The target is glutamate racemase from Chloroflexota.

Target sequence: MSDSRPIGLLDSGVGGLSVLREVQRLLPGEAVRYVADQAHLPYGTRSVDELRALVERIVRFLIAQECKLIVIACNAANTAALHYLRAQFPDLPIVGMEPAVKPAAERTRSGVIGVLTTQTTAQGALYANIVKRFAQHVRVVTQICPELVTLVEQGAPEDASAQRTVAECLAPLQAAGADHIVLGCTHFPFLMRHMQAVLGDAVTLVDPAPAVARQVRRVLEARDALNSATRPGEALYFTSGAPEHFSRVATQLLGMPIQATLLD

Starting minibinder sequence: MTKLDKFLKKNDLEAYSNPFYLILDEFIHFLKKKGIDPKKETGDELIEVFKEMRKYQDDDEAYDVFEKSLKNEEFLEILRDF

Modelled complex:
């Protein structure tokens, strides 16, 4: 039997849409509910306790929306809250973000990989444990660039100023000789075109979002909870910020009409 | 900390924290579909069932480490209580 209950996704802003689009591409019959907590941007510098409280409130909203699975589509929220939320909601399947350090470390030919991320993610135990386990044999260069989150929240413009900001953020990774750069924030895949223009073909950008979508499918398969519908599932979008602003930016980023409502 | 979190920390497996939760969920649901009560099975019997589940999975180090953990009595208790 088909399970028509939606998949819930959350992020601080528009960044989690990079995960949403991968879930929709892999599982087009699934209904989705997306929450952007834009009243509390940015997440990338907030304390663990604050993030846990913010994210738990959103998870409770998504449970009330009858979501069958929740994706923490935010690297900072994942680092701070994933284990906490799983302990609070043991019967709810929760899929998180992992830094794609392992595949980058395995594929590097220069022996240097970059991780482009936020302060909260870089300081988290998850990041440290993954580097310790999977990247001992390579040089890992961590770059924290909050300006890129701001750029994506403005719609990822392609003007000279935006291009200059991206180039400045990538310069230390280029100088270190990184041949793989992990996109350690869900906002950053929306800047892949900007980044590739700076980096050329010799540097591979690693987006963890496709792997997260495959994890969502695997969890739903194990639970017999896939939606077998052949028509595209309904997508509903909520923001704690300004719905018109979210709607405009999301429409620009995804290239299709998006209309959000206020998350009260 | 959950019992699973404590087990992973004790065994220097903290890098596997996310995949272990997901594989545990997958395995528990596989056992339910097969009508197998993990409290009535030995660790060796559970390993054989886990191998049956895996034959449709990509080759993945996390599944290898999970399978190995089924030889550990503390981990078997976590599975049986999950």
């Amino acid at each position: 039997m088909s399970d028509s209950r939606p998949i819930g996704l959350l992020d601080s802003g528009v960044g989690g849409l990079s995960v949403l689009r991968e879930v929709q591409r892999l599982l087009p019959g699934e209904a989705v509910r997306y929450v952007a907590d834009q009243a509390h941007l940015p997440y990338g510098t907030r304390s663990v306790d604050e993030l846990r409280a913010l994210v738990e409130r959103i998870v409770r909203f998504l449970i009330a929306q009858e979501c069958k699975l929740i994706v923490i589509a935010c690297n900072a929220a994942n680092t701070a809250a994933l284990h906490y939320l799983r302990a609070q909601f043991p019967d709810l399947p929760i899929v998180g973000m992992e830094p794609a350090v392992k595949p980058a470390a395995e594929r590097t030919r220069s022996g240097v990989i970059g991780v482009l991320t936020t302060q909260t993610t870089a300081q988290g135990a998850l990041y440290a444990n993954i580097v310790k386990r999977f990247a001992q044999h390579v040089r890992v260069v961590t770059q924290i660039c909050p300006e890129l989150v701001t750029l994506v929240e403005q719609g990822a413009p392609e003007d000279a100023s935006a291009q200059r900001t991206v180039a400045e953020c990538l310069a230390p990774l280029q100088a270190a000789g990184a041949d793989h750069i992990v996109l350690g924030c869900t906002h950053f895949p929306f800047l892949m075109r900007h980044m590739q223009a700076v980096l050329g073909d010799a540097v591979t950008l690693v987006d963890p979002a496709p792997a997260v979508a495959r994890q969502v499918r695997r969890v739903l398969e194990a639970r017999d909870a896939l939606n077998s519908a052949t028509r595209p599932g309904e997508a509903l979008y909520f923001t704690s910020g300004a719905p018109e602003h979210f709607s405009r930016v999301a429409t620009q980023l995804l290239g299709m009409p998006i209309q959000a409502t206020l998350l009260d | 900390m959950t019992k699973l979190d404590k087990f992973l920390k004790k065994n220097d497996l903290e890098a596997y924290s996310n995949p272990f939760y997901l594989i545990l969920d997958e395995f528990i649901h596989f056992l339910k579909k097969k009508g197998i009560d993990p409290k009535k099975e030995t660790g060796d019997e559970l390993i054989e069932v886990f191998k049956e589940m895996r034959k449709y999975q990509d080759d993945d180090e996390a599944y290898d480490v999970f399978e190995k953990s089924l030889k550990n009595e503390e981990f078997l208790e976590i599975l049986r209580d999950f």

Every structure and outcome described here comes from a model's prediction, and none from an experiment.

## Step 1: Reversing a charge

Problem: Does p.Glu26Lys make the starting design a better or a worse binder?

Solution: A far worse one, by prediction. Glu26, in the binder's second helix, rests against target Ala222, whereas the lysine variant cannot be placed reliably on the target. Repulsion from the target's nearby Arg218 is a plausible cause. The starting design remains the current lead.

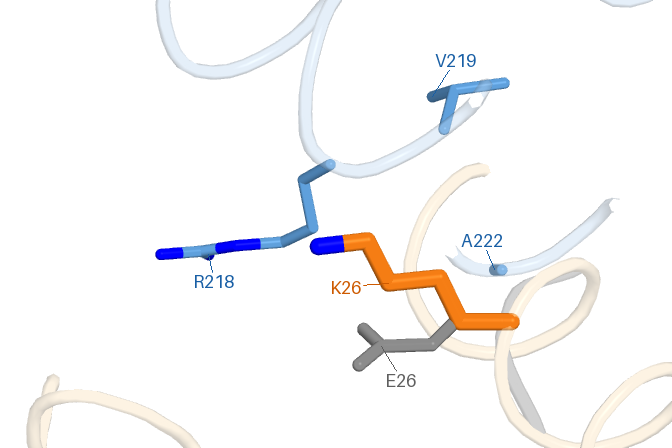
p.Glu26Lys overlaid on the earlier pose, with the old side chain gray, the new one orange, and target Arg218, Val219 and Ala222 blue. Here and below, any dashes link polar atoms that lie close in one sampled model; the text counts only contacts that most of the models share.

## Step 2: Trimming a lysine

Problem: Does p.Lys33Ala give stronger binding than the current lead?

Solution: No, predicted binding weakens sharply. From the second helix, binder Lys33 hydrogen-bonds to the backbone of target Glu221 and Ala222 and forms a salt bridge with Asp224. Alanine's methyl group can do neither, which probably explains why no convincing complex emerges.

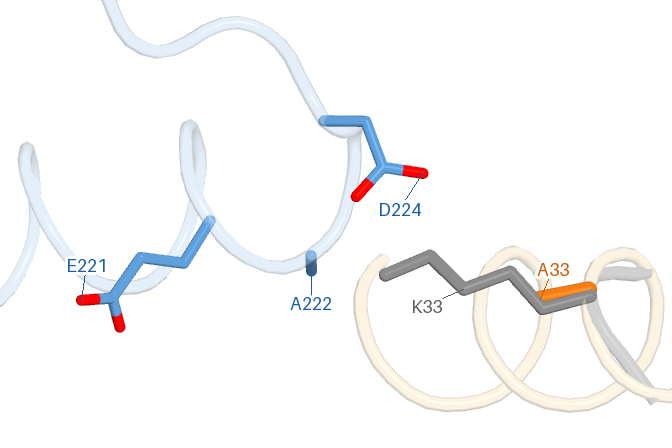
p.Lys33Ala overlaid on the earlier pose, beside target Glu221, Ala222 and Asp224.

## Step 3: An extra methyl group

Problem: How does p.Ser17Thr alter the interaction with the target?

Solution: The modelled interaction is diminished. Binder Ser17, also in the second helix, hydrogen-bonds to target His83. Threonine keeps the hydroxyl, yet the binder's placement becomes uncertain. Its branched side chain may fit this helical site less comfortably.

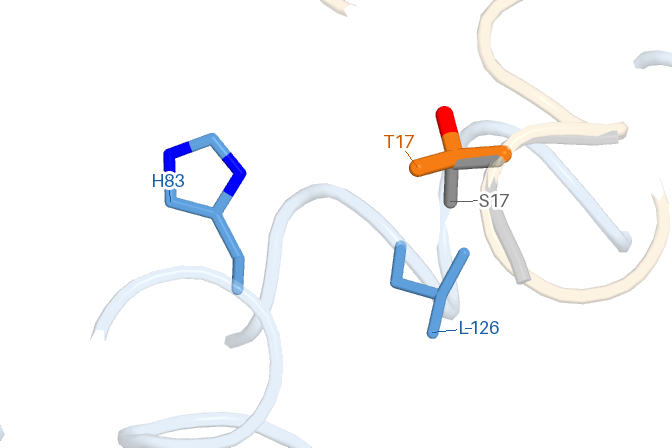
p.Ser17Thr with target His83 and Leu126.

## Step 4: A shorter acid

Problem: What does p.Glu61Asp do to affinity?

Solution: It raises predicted affinity, and the variant becomes the current lead. In the binder's fourth helix, Glu61 forms salt bridges with target Lys102 and Arg133. The shorter aspartate pairs only with Lys102, and binder Gln57 loses its hydrogen bond to target Arg218. These contacts do not explain the gain.

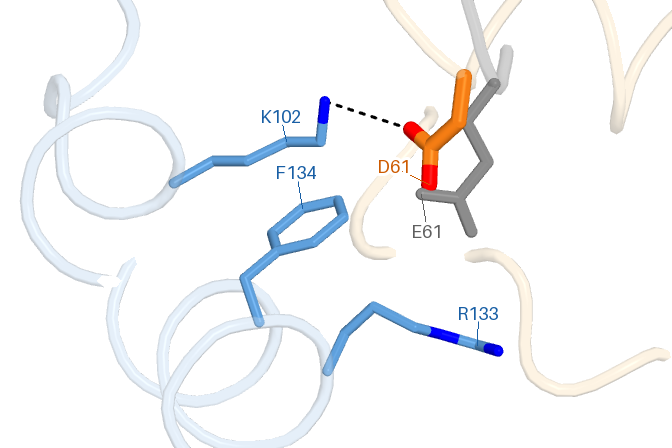
p.Glu61Asp with target Lys102, Arg133 and Phe134.

## Step 5: A larger ring

Problem: Suppose we swap in p.His29Trp. Is that an upgrade for binding?

Solution: No, it is predicted to be a large downgrade. His29, on the binder's second helix, lies against target Ala222 and Arg223. With tryptophan there is no dependable binding arrangement, perhaps because its fused rings need more room than this surface allows.

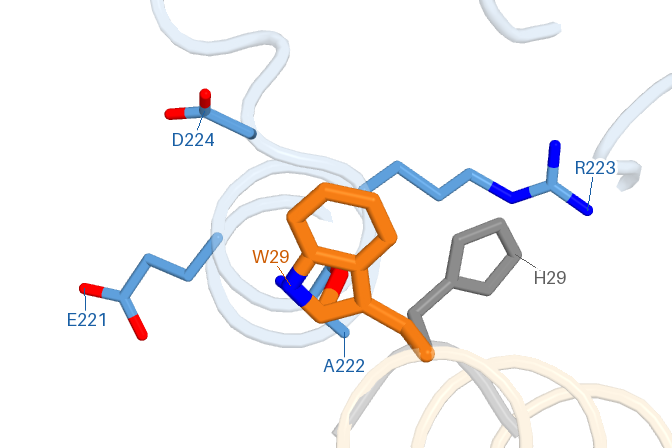
p.His29Trp with target Glu221, Ala222, Arg223 and Asp224.

## Step 6: Replacing two acids

Problem: Do p.Asp5Gln and p.Glu14Tyr together make a better or a worse binder?

Solution: A much worse one, according to the model. Asp5, in the binder's first helix, touches and hydrogen-bonds to target His83, while binder loop residue Glu14 leans on target Asn129. The replacements are larger and uncharged, and the variant has no trustworthy placement. Either mutation, or both, could be responsible.

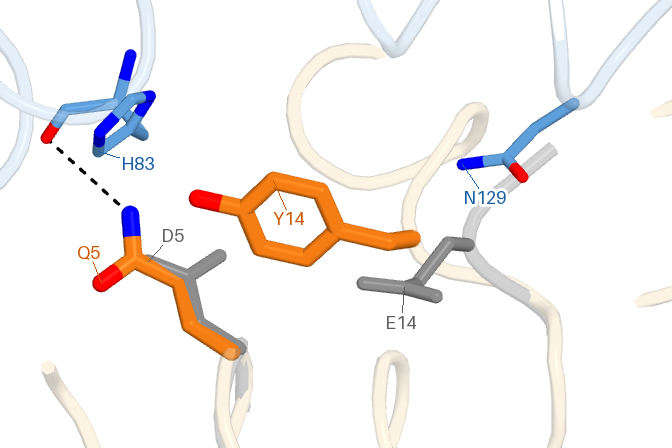
p.Asp5Gln and p.Glu14Tyr with target His83 and Asn129.

## Step 7: Proline to aspartate

Problem: Does p.Pro19Asp bring stronger binding than the current lead?

Solution: Yes, stronger binding is predicted, and the mutation is carried forward. Binder Pro19 only grazes target Glu98, and aspartate puts a negative charge near that acid, which is normally unfavorable. Meanwhile, binder Gln57 regains its hydrogen bond to target Arg218, and binder Ser17 loses its own to target His83.

The contacts offer no clear explanation. Aspartate often suits the first turn of a helix, so the benefit may arise within the binder's second helix itself.

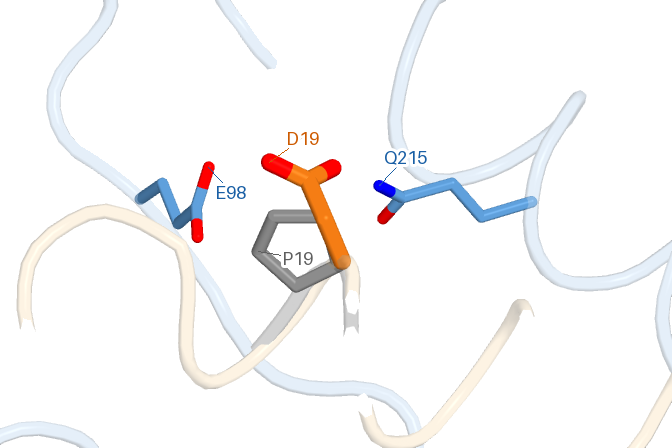
p.Pro19Asp with target Glu98 and Gln215.

## Step 8: Isoleucine and alanine

Problem: How do p.Glu26Ile and p.Val49Ala together alter the interaction?

Solution: The computed interaction is enhanced, and both mutations join the current lead. Going into this step, binder Glu26 sits against target Arg218 and Ala222 and forms a salt bridge with the arginine. Isoleucine keeps the packing without the charge. Target Arg218 now pairs with binder Asp58 and gives up its hydrogen bonds to binder Gln57 and Tyr63.

A hydrophobic side chain plausibly suits the alanine's methyl group and the arginine's hydrocarbon stem. Position 49, in the binder's third helix, makes no lasting target contact before or after, but its contribution cannot be separated out.

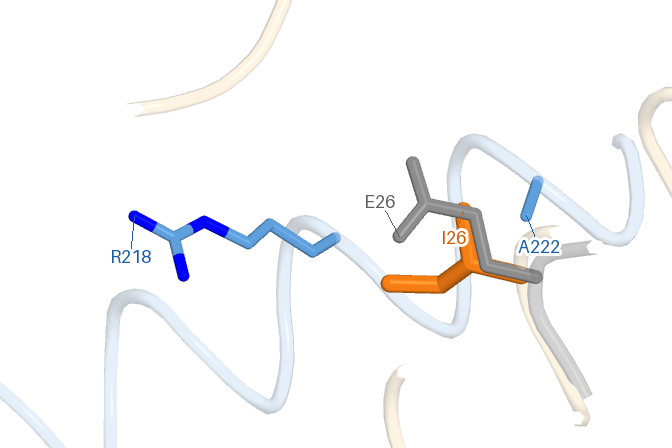
p.Glu26Ile with target Arg218 and Ala222.

## Step 9: Tyrosine to serine

Problem: What does p.Tyr21Ser do to affinity?

Solution: It lowers predicted affinity. Tyr21, on the binder's second helix, lies against target Arg86. Serine still touches that arginine, but probably offers it less surface than a flat ring does. Elsewhere, binder Asp58 gains a backbone hydrogen bond to target Arg218, and binder Ala15 loses contact with target Phe134.

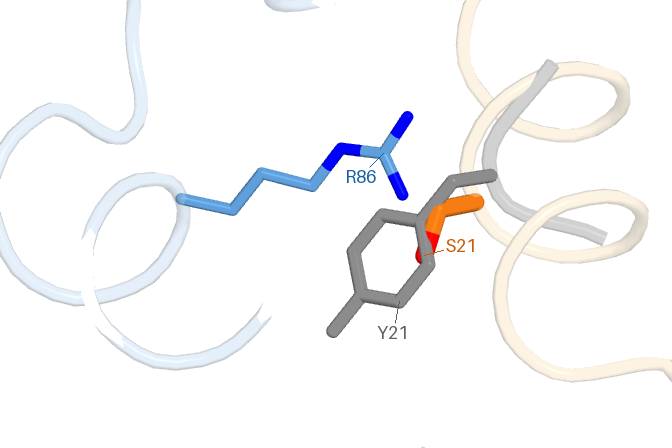
p.Tyr21Ser with target Arg86.

## Step 10: The C-terminus

Problem: Suppose we introduce p.Phe82His. Is binding upgraded?

Solution: No, the prediction is more of a wash, so Phe82 stays. Neither residue at the binder's tail engages the target consistently. The salt bridge between binder Asp12 and target Lys132 disappears, apparently at little cost.

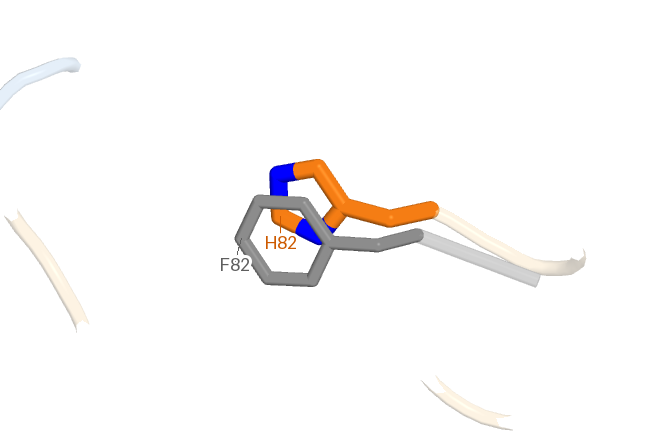
p.Phe82His, with no target residue near enough to draw.

## Step 11: Two new rings

Problem: Is the binder better or worse with p.Asn18His and p.Ile26Tyr?

Solution: Far worse, in the prediction. Asn18, in the binder's second helix, hydrogen-bonds to target Arg86 and Glu98. Histidine bonds to target Arg86, Gln215 and the Gly96 backbone, and presses against Val95, Gly96 and Glu98. At binder position 26, tyrosine keeps target Arg218 but trades Ala222 for Val219.

Extra contacts need not mean a better fit. The added bulk may strain the interface, though neither mutation can be blamed alone.

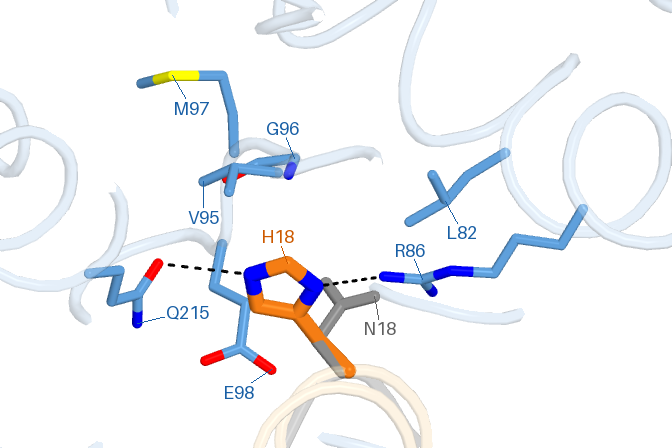
p.Asn18His with target Leu82, Arg86, Val95, Gly96, Met97, Glu98 and Gln215.

## Step 12: Lysine in the loop

Problem: Does p.Glu14Lys strengthen binding over the current lead?

Solution: No, modelled binding weakens. Binder residue 14 rests on target Asn129 either way, so that contact does not account for the drop. A positive charge may be unwelcome on a loop that faces target Lys132 and Arg133.

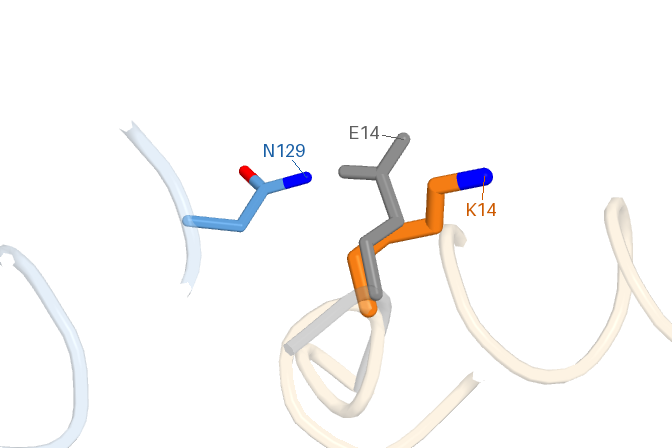
p.Glu14Lys with target Asn129.

## Step 13: Asparagine to arginine

Problem: How does p.Asn18Arg change the interaction?

Solution: The predicted interaction is diminished. Binder Asn18's hydrogen bonds to target Arg86 and Glu98 give way to a salt bridge with Glu98 and packing against Glu98 and Gln215. Farther off, binder Lys33 loses its bond to the target's Glu221 backbone, and binder Asp58 its salt bridge with target Arg218. Accommodating the long arginine seems to cost more than its new charge pairing returns.

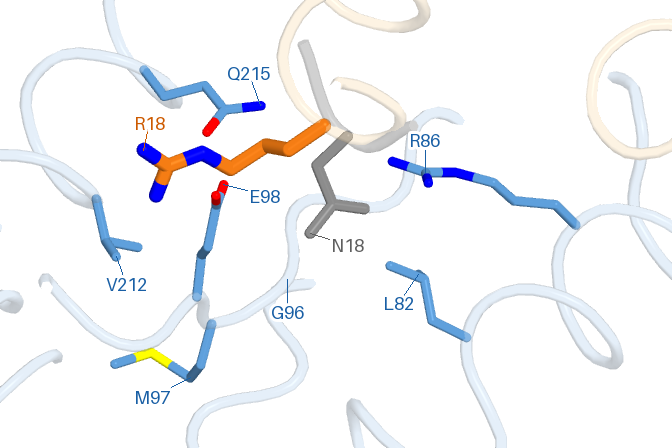
p.Asn18Arg among target residues including Arg86, Glu98 and Gln215.

## Step 14: Glycine and histidine

Problem: What do p.Ala15Gly and p.Asp61His together do to affinity?

Solution: They lower computed affinity greatly. Binder loop residue Ala15 nestles among target Asn129, Ile130, Arg133 and Phe134, while glycine only skims Glu98, Asn129, Ile130 and Arg133. At binder position 61, histidine replaces the salt bridge to target Lys102 with a glancing contact. Lost packing, a more flexible loop and lost charge attraction could all contribute, in unknown shares.

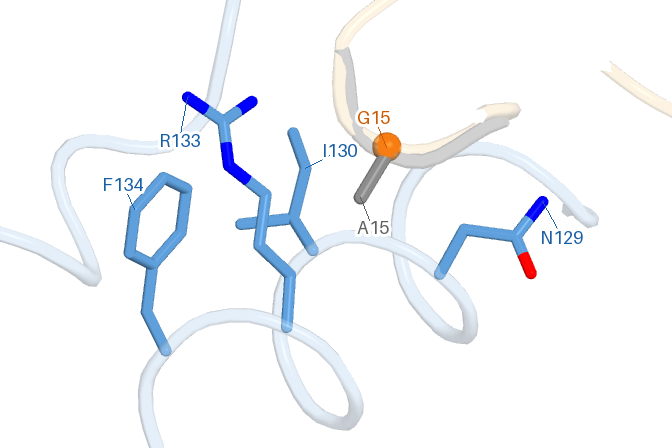
p.Ala15Gly with target Asn129, Ile130, Arg133 and Phe134.

## Step 15: Methionine in the loop

Problem: Suppose we try p.Glu14Met. Is that an upgrade?

Solution: No, predicted binding is about the same, and the binder keeps Glu14. Methionine preserves the contact with target Asn129 and also reaches His83, to no evident benefit. Read alongside the lysine variant, this suggests that the position can do without a negative charge but dislikes a positive one.

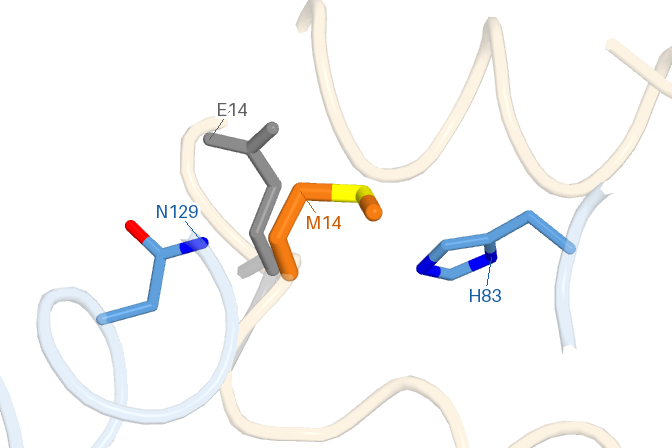
p.Glu14Met with target His83 and Asn129.

## Step 16: A nonpolar ring

Problem: Does p.His29Phe yield a better or a worse binder?

Solution: A worse one, the model predicts. Like histidine, phenylalanine lies against target Ala222 and Arg223. However, hydrogen bonds are lost from binder Asn18 to target Glu98 and from binder Lys33 to the target's Glu221 backbone. Since tryptophan also fares poorly, histidine's smaller size or its polarity may matter here.

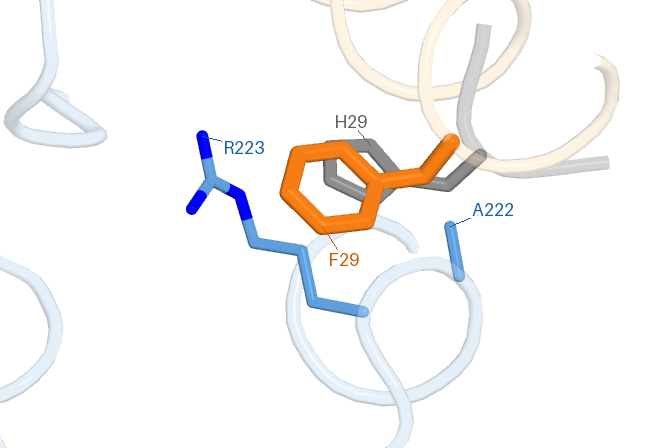
p.His29Phe with target Ala222 and Arg223.

## Step 17: Arginine and threonine

Problem: Do p.Leu13Arg and p.Ile26Thr produce stronger binding than the current lead?

Solution: No, binding is expected to be far weaker. Binder loop residue Leu13 just brushes target Arg133, and arginine sets one positive charge beside another. Binder Thr26 gives up isoleucine's packing against target Arg218 and Ala222, making only faint contact with Val219 and Ala222.

The whole binder also shifts. Its Asn18, Tyr21 and Leu22 pick up target Leu82, His83 and Val219, respectively, while its Thr2, Asp5 and Asp12 lose their respective interactions with target Ala87, His83 and Lys132. Repulsion and reduced hydrophobic packing are both plausible causes, and this step cannot separate them.

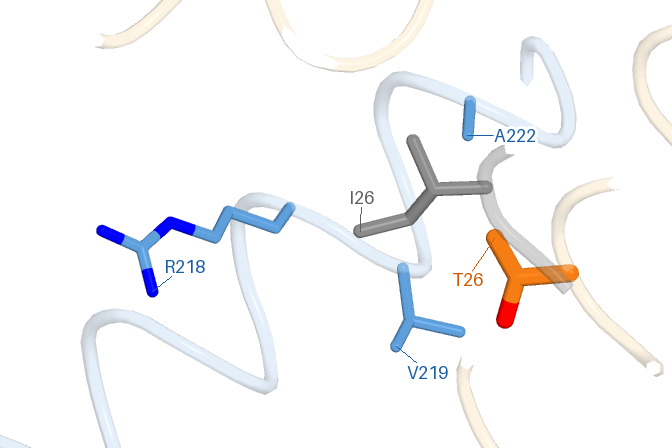
p.Ile26Thr with target Arg218, Val219 and Ala222.

## What the target wants

The best design overall comes from step 8 and carries p.Pro19Asp, p.Glu26Ile, p.Val49Ala and p.Glu61Asp. It is predicted to bind far better than the starting design, with a confidently modelled interface.

Final sequence: MTKLDKFLKKNDLEAYSNDFYLILDIFIHFLKKKGIDPKKETGDELIEAFKEMRKYQDDDDAYDVFEKSLKNEEFLEILRDF

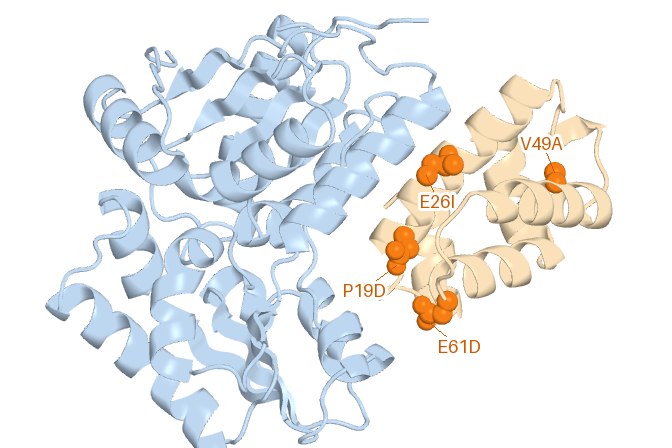
The final complex, with the target pale blue, the binder pale orange, and side chains that differ from the start as orange spheres.

The binder's second helix carries much of the interface. Facing target residues 218 to 224, the predictions favor Lys33 for its charge and hydrogen bonds, and the compact, polar ring of His29. They also favor hydrophobic Ile26, though only tested in company with Ala49. Toward target Arg86 and Glu98, they prefer a broad ring at binder position 21 and a short amide at 18. Serine beats threonine at 17, and aspartate beats proline at 19 for reasons the contacts leave open.

Beyond that helix, the favored design sets its Asp12 against target Lys132, its Asp58 against target Arg218, and its Asp60 and Asp61 against target Lys102, with the shorter acid preferred at 61. Its small Ala15 tucks against target Ile130 and Phe134, though no step isolates that contribution.

The predictions argue against lysine at binder positions 14 and 26, arginine at 18, larger rings at 29, and cutting back Tyr21 or Lys33. They favor side chains that fit the available space and leave the surrounding interactions intact over those that merely reach more of the target.